# Working through an antibody Fv interface with a peptidase

Target, a protein annotated as a peptidase (possibly one domain of it): MIKKFKHKGLEELFESGNAKGINPEHTSRLRKILALLETAETLEDMNLPGLHLHQLKGSRRGTWAVRVSGNWRVTFRLKEGDIIDVDYEDYH

Starting Fv: VH: QVQLVQSGAEVKKPGASVKVSCKAFGYISTRRPTHWVRQAPGQGLEWVGWIILLIGLTRYAQKFQGRVTMTRDTSISTAYMELSRLRSDDTAVYYCARSRRGIYPFVMAYWGQGTMVTVSS VL: DIQMTQSPSSVSASVGDRVTIACQASQSVGNKLNWYQQRPGKAPQLLIYKASNLHSGVPSRFSGSGSGTDFTLTINSLQPEDFATYYCQQSSIRGSTFGGGTKLEIK

The two are predicted to dock like this:
Amino acid sequence: MIKKFKHKGLEELFESGNAKGINPEHTSRLRKILALLETAETLEDMNLPGLHLHQLKGSRRGTWAVRVSGNWRVTFRLKEGDIIDVDYEDYH
Amino acid sequence: QVQLVQSGAEVKKPGASVKVSCKAFGYISTRRPTHWVRQAPGQGLEWVGWIILLIGLTRYAQKFQGRVTMTRDTSISTAYMELSRLRSDDTAVYYCARSRRGIYPFVMAYWGQGTMVTVSS
Amino acid sequence: DIQMTQSPSSVSASVGDRVTIACQASQSVGNKLNWYQQRPGKAPQLLIYKASNLHSGVPSRFSGSGSGTDFTLTINSLQPEDFATYYCQQSSIRGSTFGGGTKLEIK
Repeated sequence: MIKKFKHKGLEELFESGNAKGINPEHTSRLRKILALLETAETLEDMNLPGLHLHQLKGSRRGTWAVRVSGNWRVTFRLKEGDIIDVDYEDYH
Repeated sequence: QVQLVQSGAEVKKPGASVKVSCKAFGYISTRRPTHWVRQAPGQGLEWVGWIILLIGLTRYAQKFQGRVTMTRDTSISTAYMELSRLRSDDTAVYYCARSRRGIYPFVMAYWGQGTMVTVSS
Repeated sequence: DIQMTQSPSSVSASVGDRVTIACQASQSVGNKLNWYQQRPGKAPQLLIYKASNLHSGVPSRFSGSGSGTDFTLTINSLQPEDFATYYCQQSSIRGSTFGGGTKLEIK
């Protein structure tokens, strides 16, 4: 289950469906990713075709990412079956 | 308080299709799965599949692949299960079920009343 | 699909007895194992989720244990209202399977 967000706009999308804080072109994809994160308990649960699940490197080791579109990612951590630190990031 | 209300009993001939509805009342998260489970007379429970209403994502038991289609209408909080090419051994009570908020999503905390589907020639 | 083997298929016991029901998965399901009670003519009701978590409103005489492939449901001090059929179920994002059921008859 998702327990904590870093991104306020993504949190609003998750809690209320309000998409004002996110890119309109990503809304459908983000709703799908959020539904999968809500149901996930293990990283394998997120290892699905088209998500491109991967671990970040260096100081961000332990943080995982799935692809939204282009350079945009949803990042998160897994802690005892819960999803935390959910963020929405552009990789430049 | 969550309540799941299903469509009424159906009598069908072999080769036909049936579409059962399951409408949710009260708070319902469309991000969590709605399950379909059947029980033939005098038999145990058999999982048919689940659908996540918000995104239309489905999983079906292998036995039903190619014959079952699960759909939804989120505007009226309703899940549907359609089973095609019916045969007499599809005669069963069909239940919808879903999780309670705050617990594991793939558990069946709320159950509909069941829909009897009878397939006879 | 994961196979769920439930035993015994039926059991007859007296009020006040302790009853155990076993469930075995064909491969590890971690702790993603749930237990349901079904009274005649009624929809099933959740008893225990994720091996050992007692669902709200379920009497404390019910308990669950196990992980991986082997799980048990225990009813301490059997009551007349416990006459029912009990099902185990593995369930996850990948799908679900029920055990064959155990019919509990009260002497």

The site is mostly helical. It takes in L13 to E15, a stretch from R31 to T39, and D45, with M1, K3 and A40 to T42 contributed by loops. Binder residues carry H: for the heavy chain or L: for the light chain, and anything unprefixed belongs to the target. Numbering runs sequentially along each chain, without an antibody numbering scheme.

At the start, H:R32 forms a salt bridge with E38, L:K32 with E41, and L:R94 with D45. CDR-H2 lies against R31, K32, A35 and T39, and H:F106 also rests on T39. Every structure and binding outcome here comes from computational prediction, with nothing measured.

Each round edits the template, meaning the best design so far.

## Around E38, T39 and E41

Round 1. Think of L:K32E as a predicted downgrade to binding. The original CDR-L1 lysine lies against E41 and pairs with its charge, while the glutamate variant cannot be placed reliably on the target. The likely cause is that reversing the charge turns an attraction into a repulsion. The starting design remains the template.

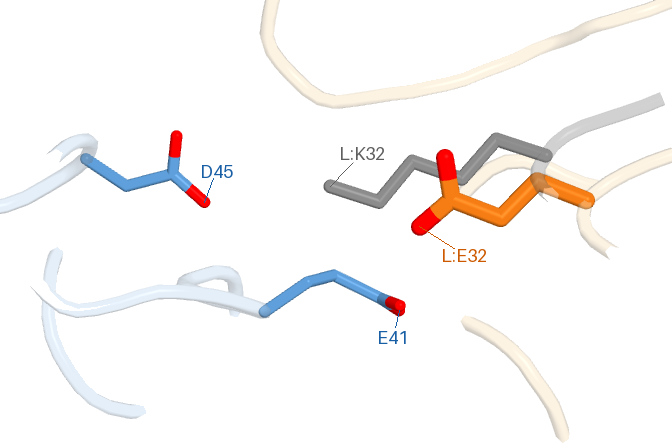
L:K32E is shown near E41 and D45, with the old side chain in gray, the new one in orange and target residues in blue. These views use one predicted model apiece and draw its polar contacts as dashes; the text follows the consensus of the predictions, so the two can differ.

Round 2 logs H:P33L, and predicted affinity worsens. This CDR-H1 proline only grazes T39, and with leucine there is no dependable model of the complex. So light a contact explains little. Proline restricts the backbone, so it may help shape the loop carrying H:R32. It stays.

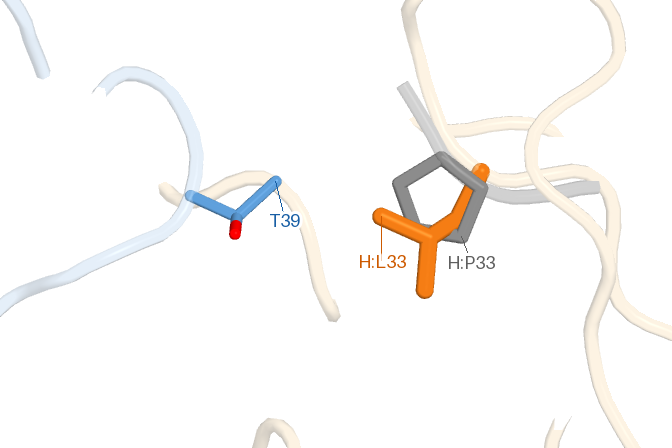
H:P33L is shown beside T39, with the variant laid onto the earlier design's pose.

Round 3. If we introduce H:P105L, we see much looser binding in the prediction. The proline, in CDR-H3, just brushes E38 and T39, and the leucine variant has no clear docking position. I suspect that the loop needs proline's rigidity, or that leucine is too bulky this close to the helix. The edit is dropped.

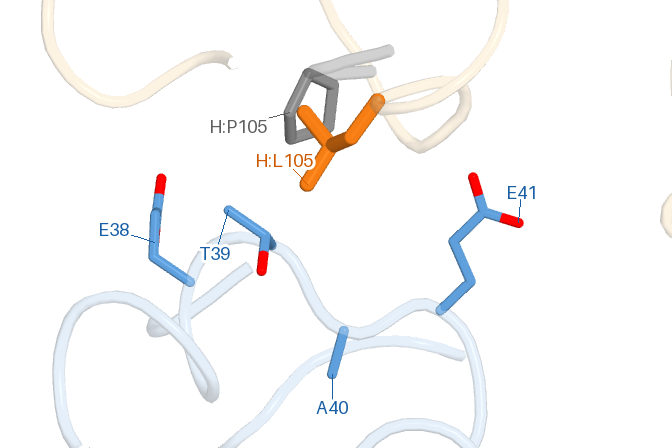
H:P105L is shown with E38, T39, A40 and E41.

Round 4. When you put H:R32H into the binder, computed affinity falls. Arginine reaches from CDR-H1 to make the E38 salt bridge, whereas the histidine complex is too uncertain to read contacts from. Histidine is shorter and mostly uncharged at neutral pH, which probably makes it a poor partner for that carboxylate.

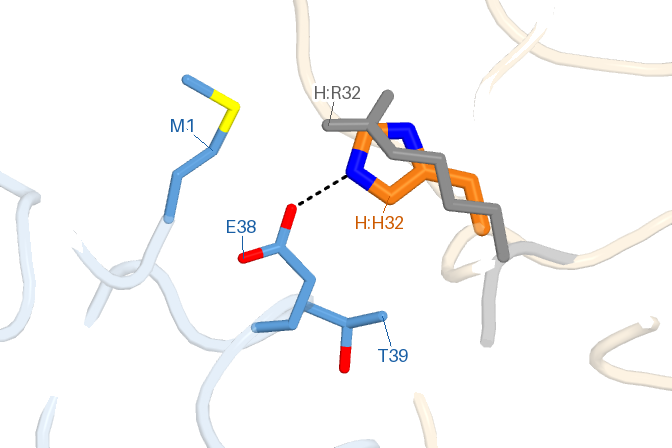
H:R32H is shown with M1, E38 and T39.

Round 5 makes another change at that position, H:R32Q, and the predicted outcome is a decline in binding. Again a defined salt bridge gives way to an uncertain placement. Glutamine can hydrogen bond but has no charge, so together with histidine it suggests that polarity alone is not enough opposite E38. The template keeps arginine.

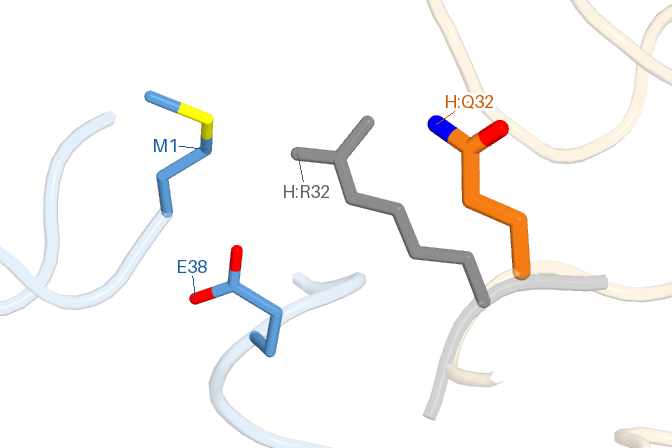
H:R32Q is shown with M1 and E38.

## CDR-H3 and the light-chain edge

Round 6. H:F106H is about neutral for modelled binding. Phenylalanine sits against T39, while histidine only skims T39 and E41. One reading is that another flat aromatic ring fills the space adequately, even with lighter contact. With no gain, phenylalanine stays.

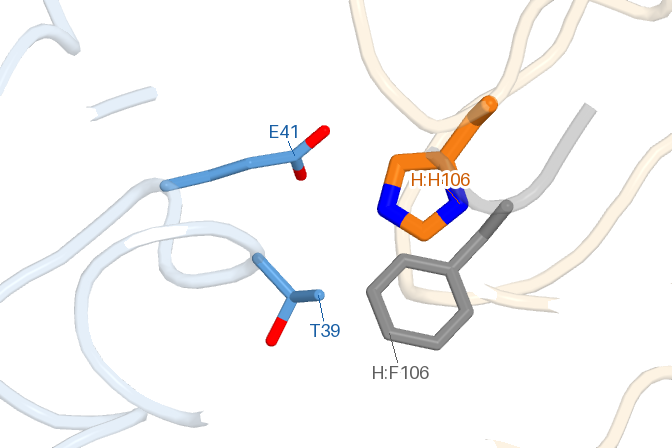
H:F106H is shown beside T39 and E41.

Round 7. Think of H:I103F as a step down in expected binding. The isoleucine makes only glancing contact with M1, and the phenylalanine variant finds no convincing pose. That contact does not account for the loss, though a larger ring might disturb CDR-H3. The edit is left out.

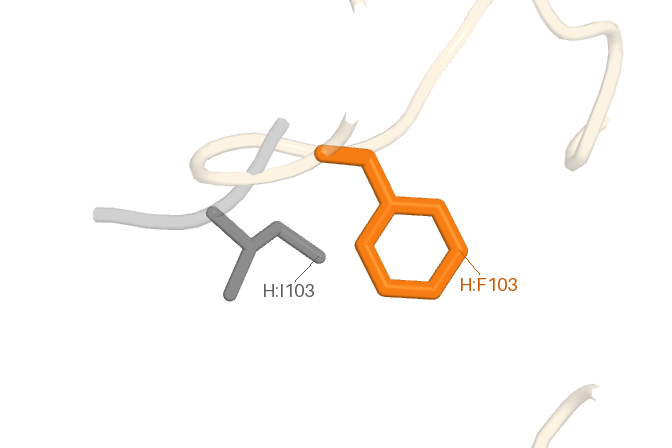
H:I103F is shown with no target residue close enough to be drawn.

Round 8 logs L:K50R, and computed affinity is roughly maintained. Neither residue makes a consistent target contact from this CDR-L2 position, so a swap that preserves charge plausibly has little to act on. The template is still the starting design.

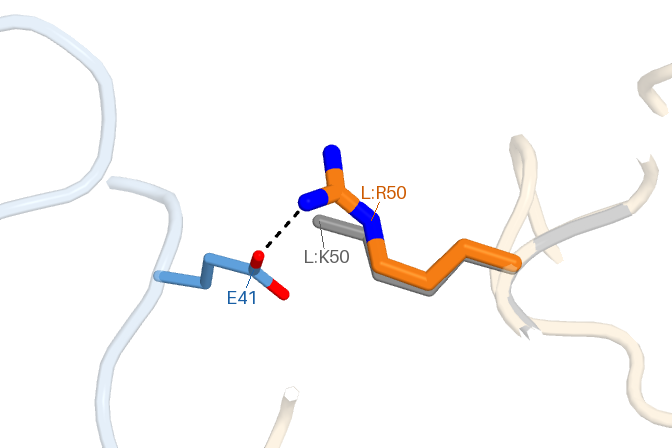
L:K50R is shown with E41, with the old binder laid onto the new pose.

## The helical face around F14 and A35

Round 9. If we introduce H:R31Y, we see much tighter predicted binding. The CDR-H1 arginine lies against F14 and A35 and hydrogen bonds to the F14 backbone. Tyrosine gives up that bond but spreads across F14, L34, A35, E38 and the target's own R31. Elsewhere, L:I93 picks up contact with T39.

A broad ring seems well suited to this patch, where hydrophobic residues are flanked by the aliphatic stems of charged ones. Removing a positive charge near target R31 may also help. H:R31Y goes into the template.

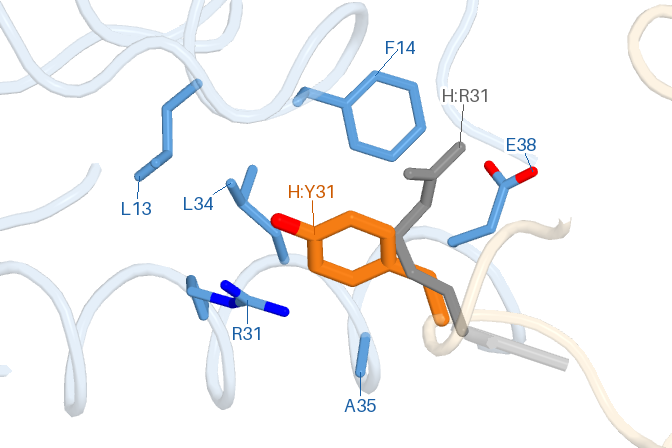
H:R31Y is shown among target residues L13, F14, R31, L34, A35 and E38.

Round 10. When you put H:I55Y into this template, modelled affinity falls. The CDR-H2 isoleucine nestles against target K32, A35 and L36, but tyrosine keeps only K32. A compact branched side chain apparently fits this part of the helix better than a long ring, so isoleucine stays.

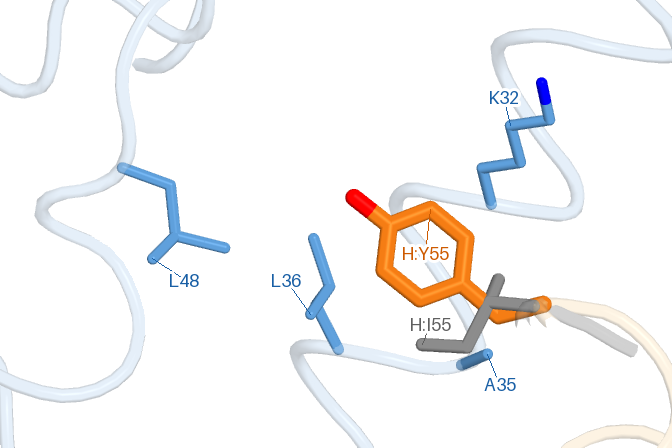
H:I55Y is shown with target residues K32, A35, L36 and L48.

Round 11 brings the change H:R101K, and the predicted outcome is essentially no change in binding. In the template, this CDR-H3 arginine forms a salt bridge with E15 and a hydrogen bond to its backbone. Lysine does the same, suggesting that a long, positively charged side chain is enough. Arginine is retained.

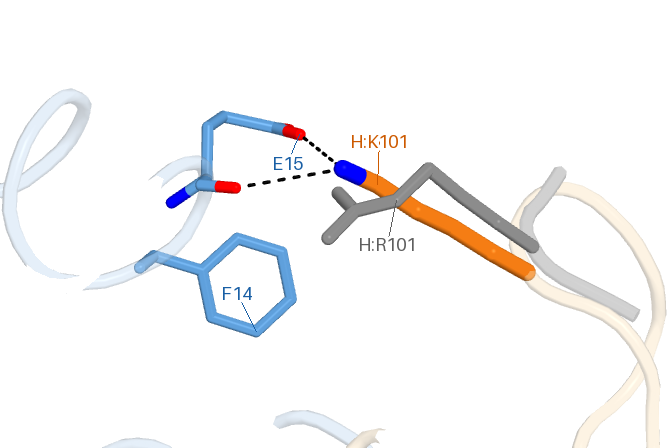
H:R101K is shown beside F14 and E15.

## The CDR3 loops near M1, E41 and D45

Round 12. H:Y104S is favorable for predicted binding. Tyrosine hydrogen bonds to E41, whereas serine merely brushes M1. Meanwhile, H:F106 gains contact with E41. The smaller residue may let that nearby ring settle against the target, which would make the lost hydrogen bond a worthwhile trade. The template now carries H:R31Y/H:Y104S.

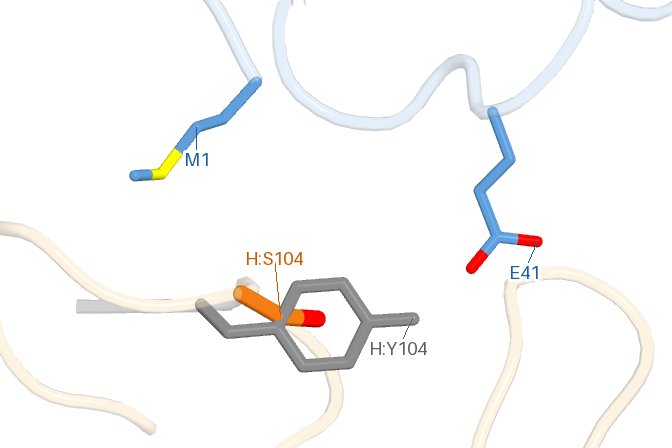
H:Y104S is shown with M1 and E41.

Round 13. Think of H:I103D as a large downgrade to computed binding. Aspartate, like isoleucine, scarcely reaches M1, but over on the light chain L:R94 loses its salt bridge with E41. These contacts alone do not explain so large a drop. Since phenylalanine also does poorly here, isoleucine's shape may support the loop, and a negative charge facing an acidic site could add to the cost. Isoleucine stays.

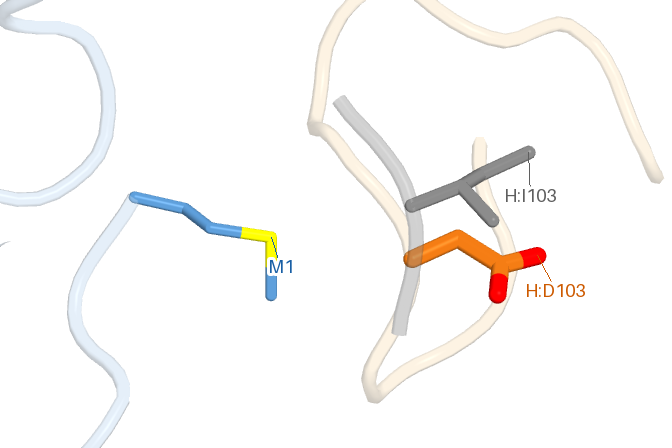
H:I103D is shown near M1.

Round 14 logs L:I93Y, and expected affinity is about the same. Either residue lies against T39, E41 and D45 and hydrogen bonds to E41 through its own backbone, which may explain the tolerance. The salt bridge from L:R94 to E41 disappears here too, so losing it is not necessarily costly. The template is unchanged.

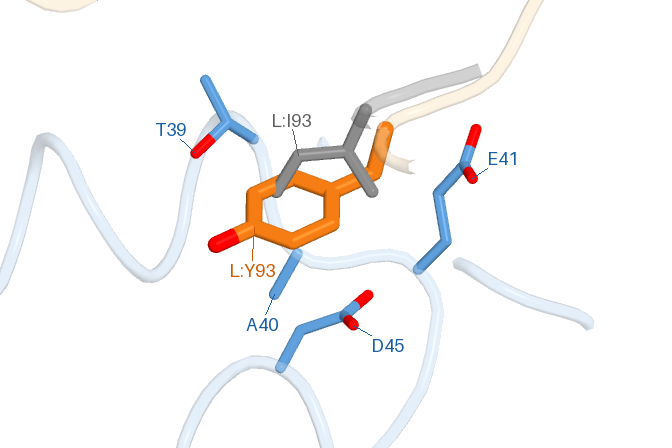
L:I93Y is shown with T39, A40, E41 and D45.

Round 15. If we introduce L:S92L, the prediction is looser binding. Serine and leucine each make only marginal contact with E41, and the differences appear in their neighbors. L:K32 loses its salt bridge with E41, and L:R94 loses its bridges with E41 and D45. The added bulk probably shifts the light-chain loops away from their acidic partners. Serine is kept.

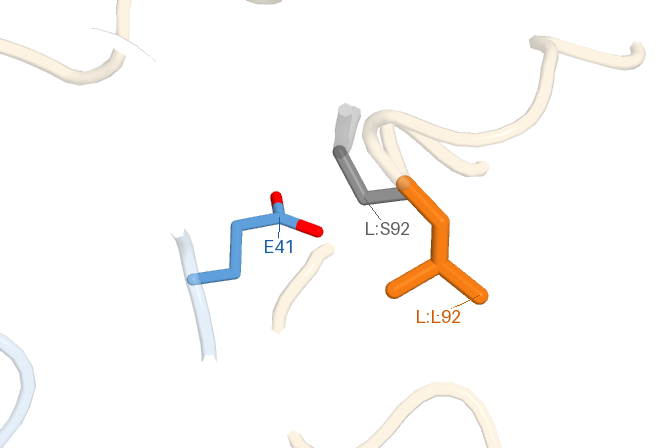
L:S92L is shown beside E41.

Round 16. When you put H:F106I into the binder, predicted affinity falls sharply. Phenylalanine now covers T39 and E41, while isoleucine only grazes E41. H:P33 gains contact with T39 and L:K32 with E41, but H:I52 comes off T39. Farther away, E15 loses its backbone hydrogen bond with H:Y27 and its salt bridge with H:R101.

The ring may therefore help set how the whole Fv sits. That fits the tolerance for histidine, also a flat ring, although that edit was made on an earlier template. Phenylalanine stays.

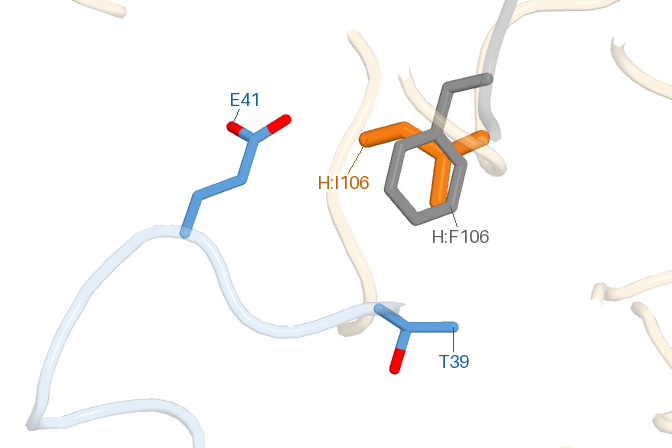
H:F106I is shown with T39 and E41.

## The whole interface

The best design overall is H:R31Y/H:Y104S. It is predicted to bind far better than the start, and its interface is modelled with confidence.

Final Fv: VH: QVQLVQSGAEVKKPGASVKVSCKAFGYISTYRPTHWVRQAPGQGLEWVGWIILLIGLTRYAQKFQGRVTMTRDTSISTAYMELSRLRSDDTAVYYCARSRRGISPFVMAYWGQGTMVTVSS VL: DIQMTQSPSSVSASVGDRVTIACQASQSVGNKLNWYQQRPGKAPQLLIYKASNLHSGVPSRFSGSGSGTDFTLTINSLQPEDFATYYCQQSSIRGSTFGGGTKLEIK

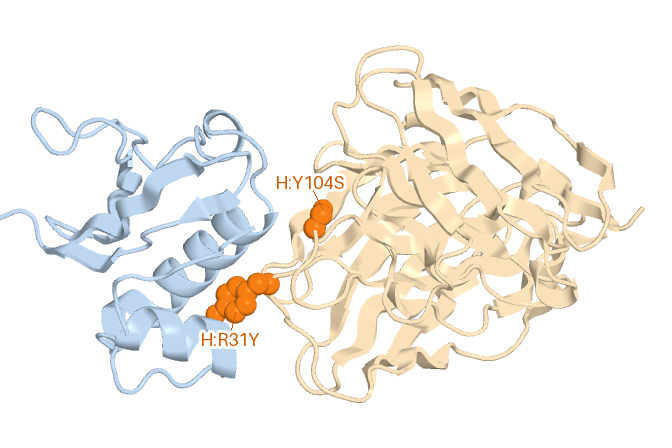
The whole final complex is shown with the target in pale blue, the binder in pale orange and the side chains that differ from the start as orange spheres.

On the helical face, the predictions favor nonpolar surfaces matched to the local shape. Tyrosine at H:31 covers the patch around F14, L34 and A35, and in the final model it also hydrogen bonds to the L13 backbone. Aliphatic H:I52, H:L54 and H:I55 line the helix, while H:P105 and the ring of H:F106 cover T39. At H:104, a small serine is preferred to tyrosine. L:93 accepts either isoleucine or tyrosine against T39, E41 and D45.

Around that packing, they favor positive charges opposite the target's acids: arginine at H:32 for E38, arginine or lysine at H:101 for E15, L:K32 for E41, and L:R94 for E41 and D45.

They argue against acids at L:32 or H:103, uncharged replacements for H:R32, leucine in place of H:P33 or H:P105, and isoleucine in place of the H:106 ring. Extra bulk at H:55, H:103 or L:92 is also disfavored, even where the original side chain hardly meets the target.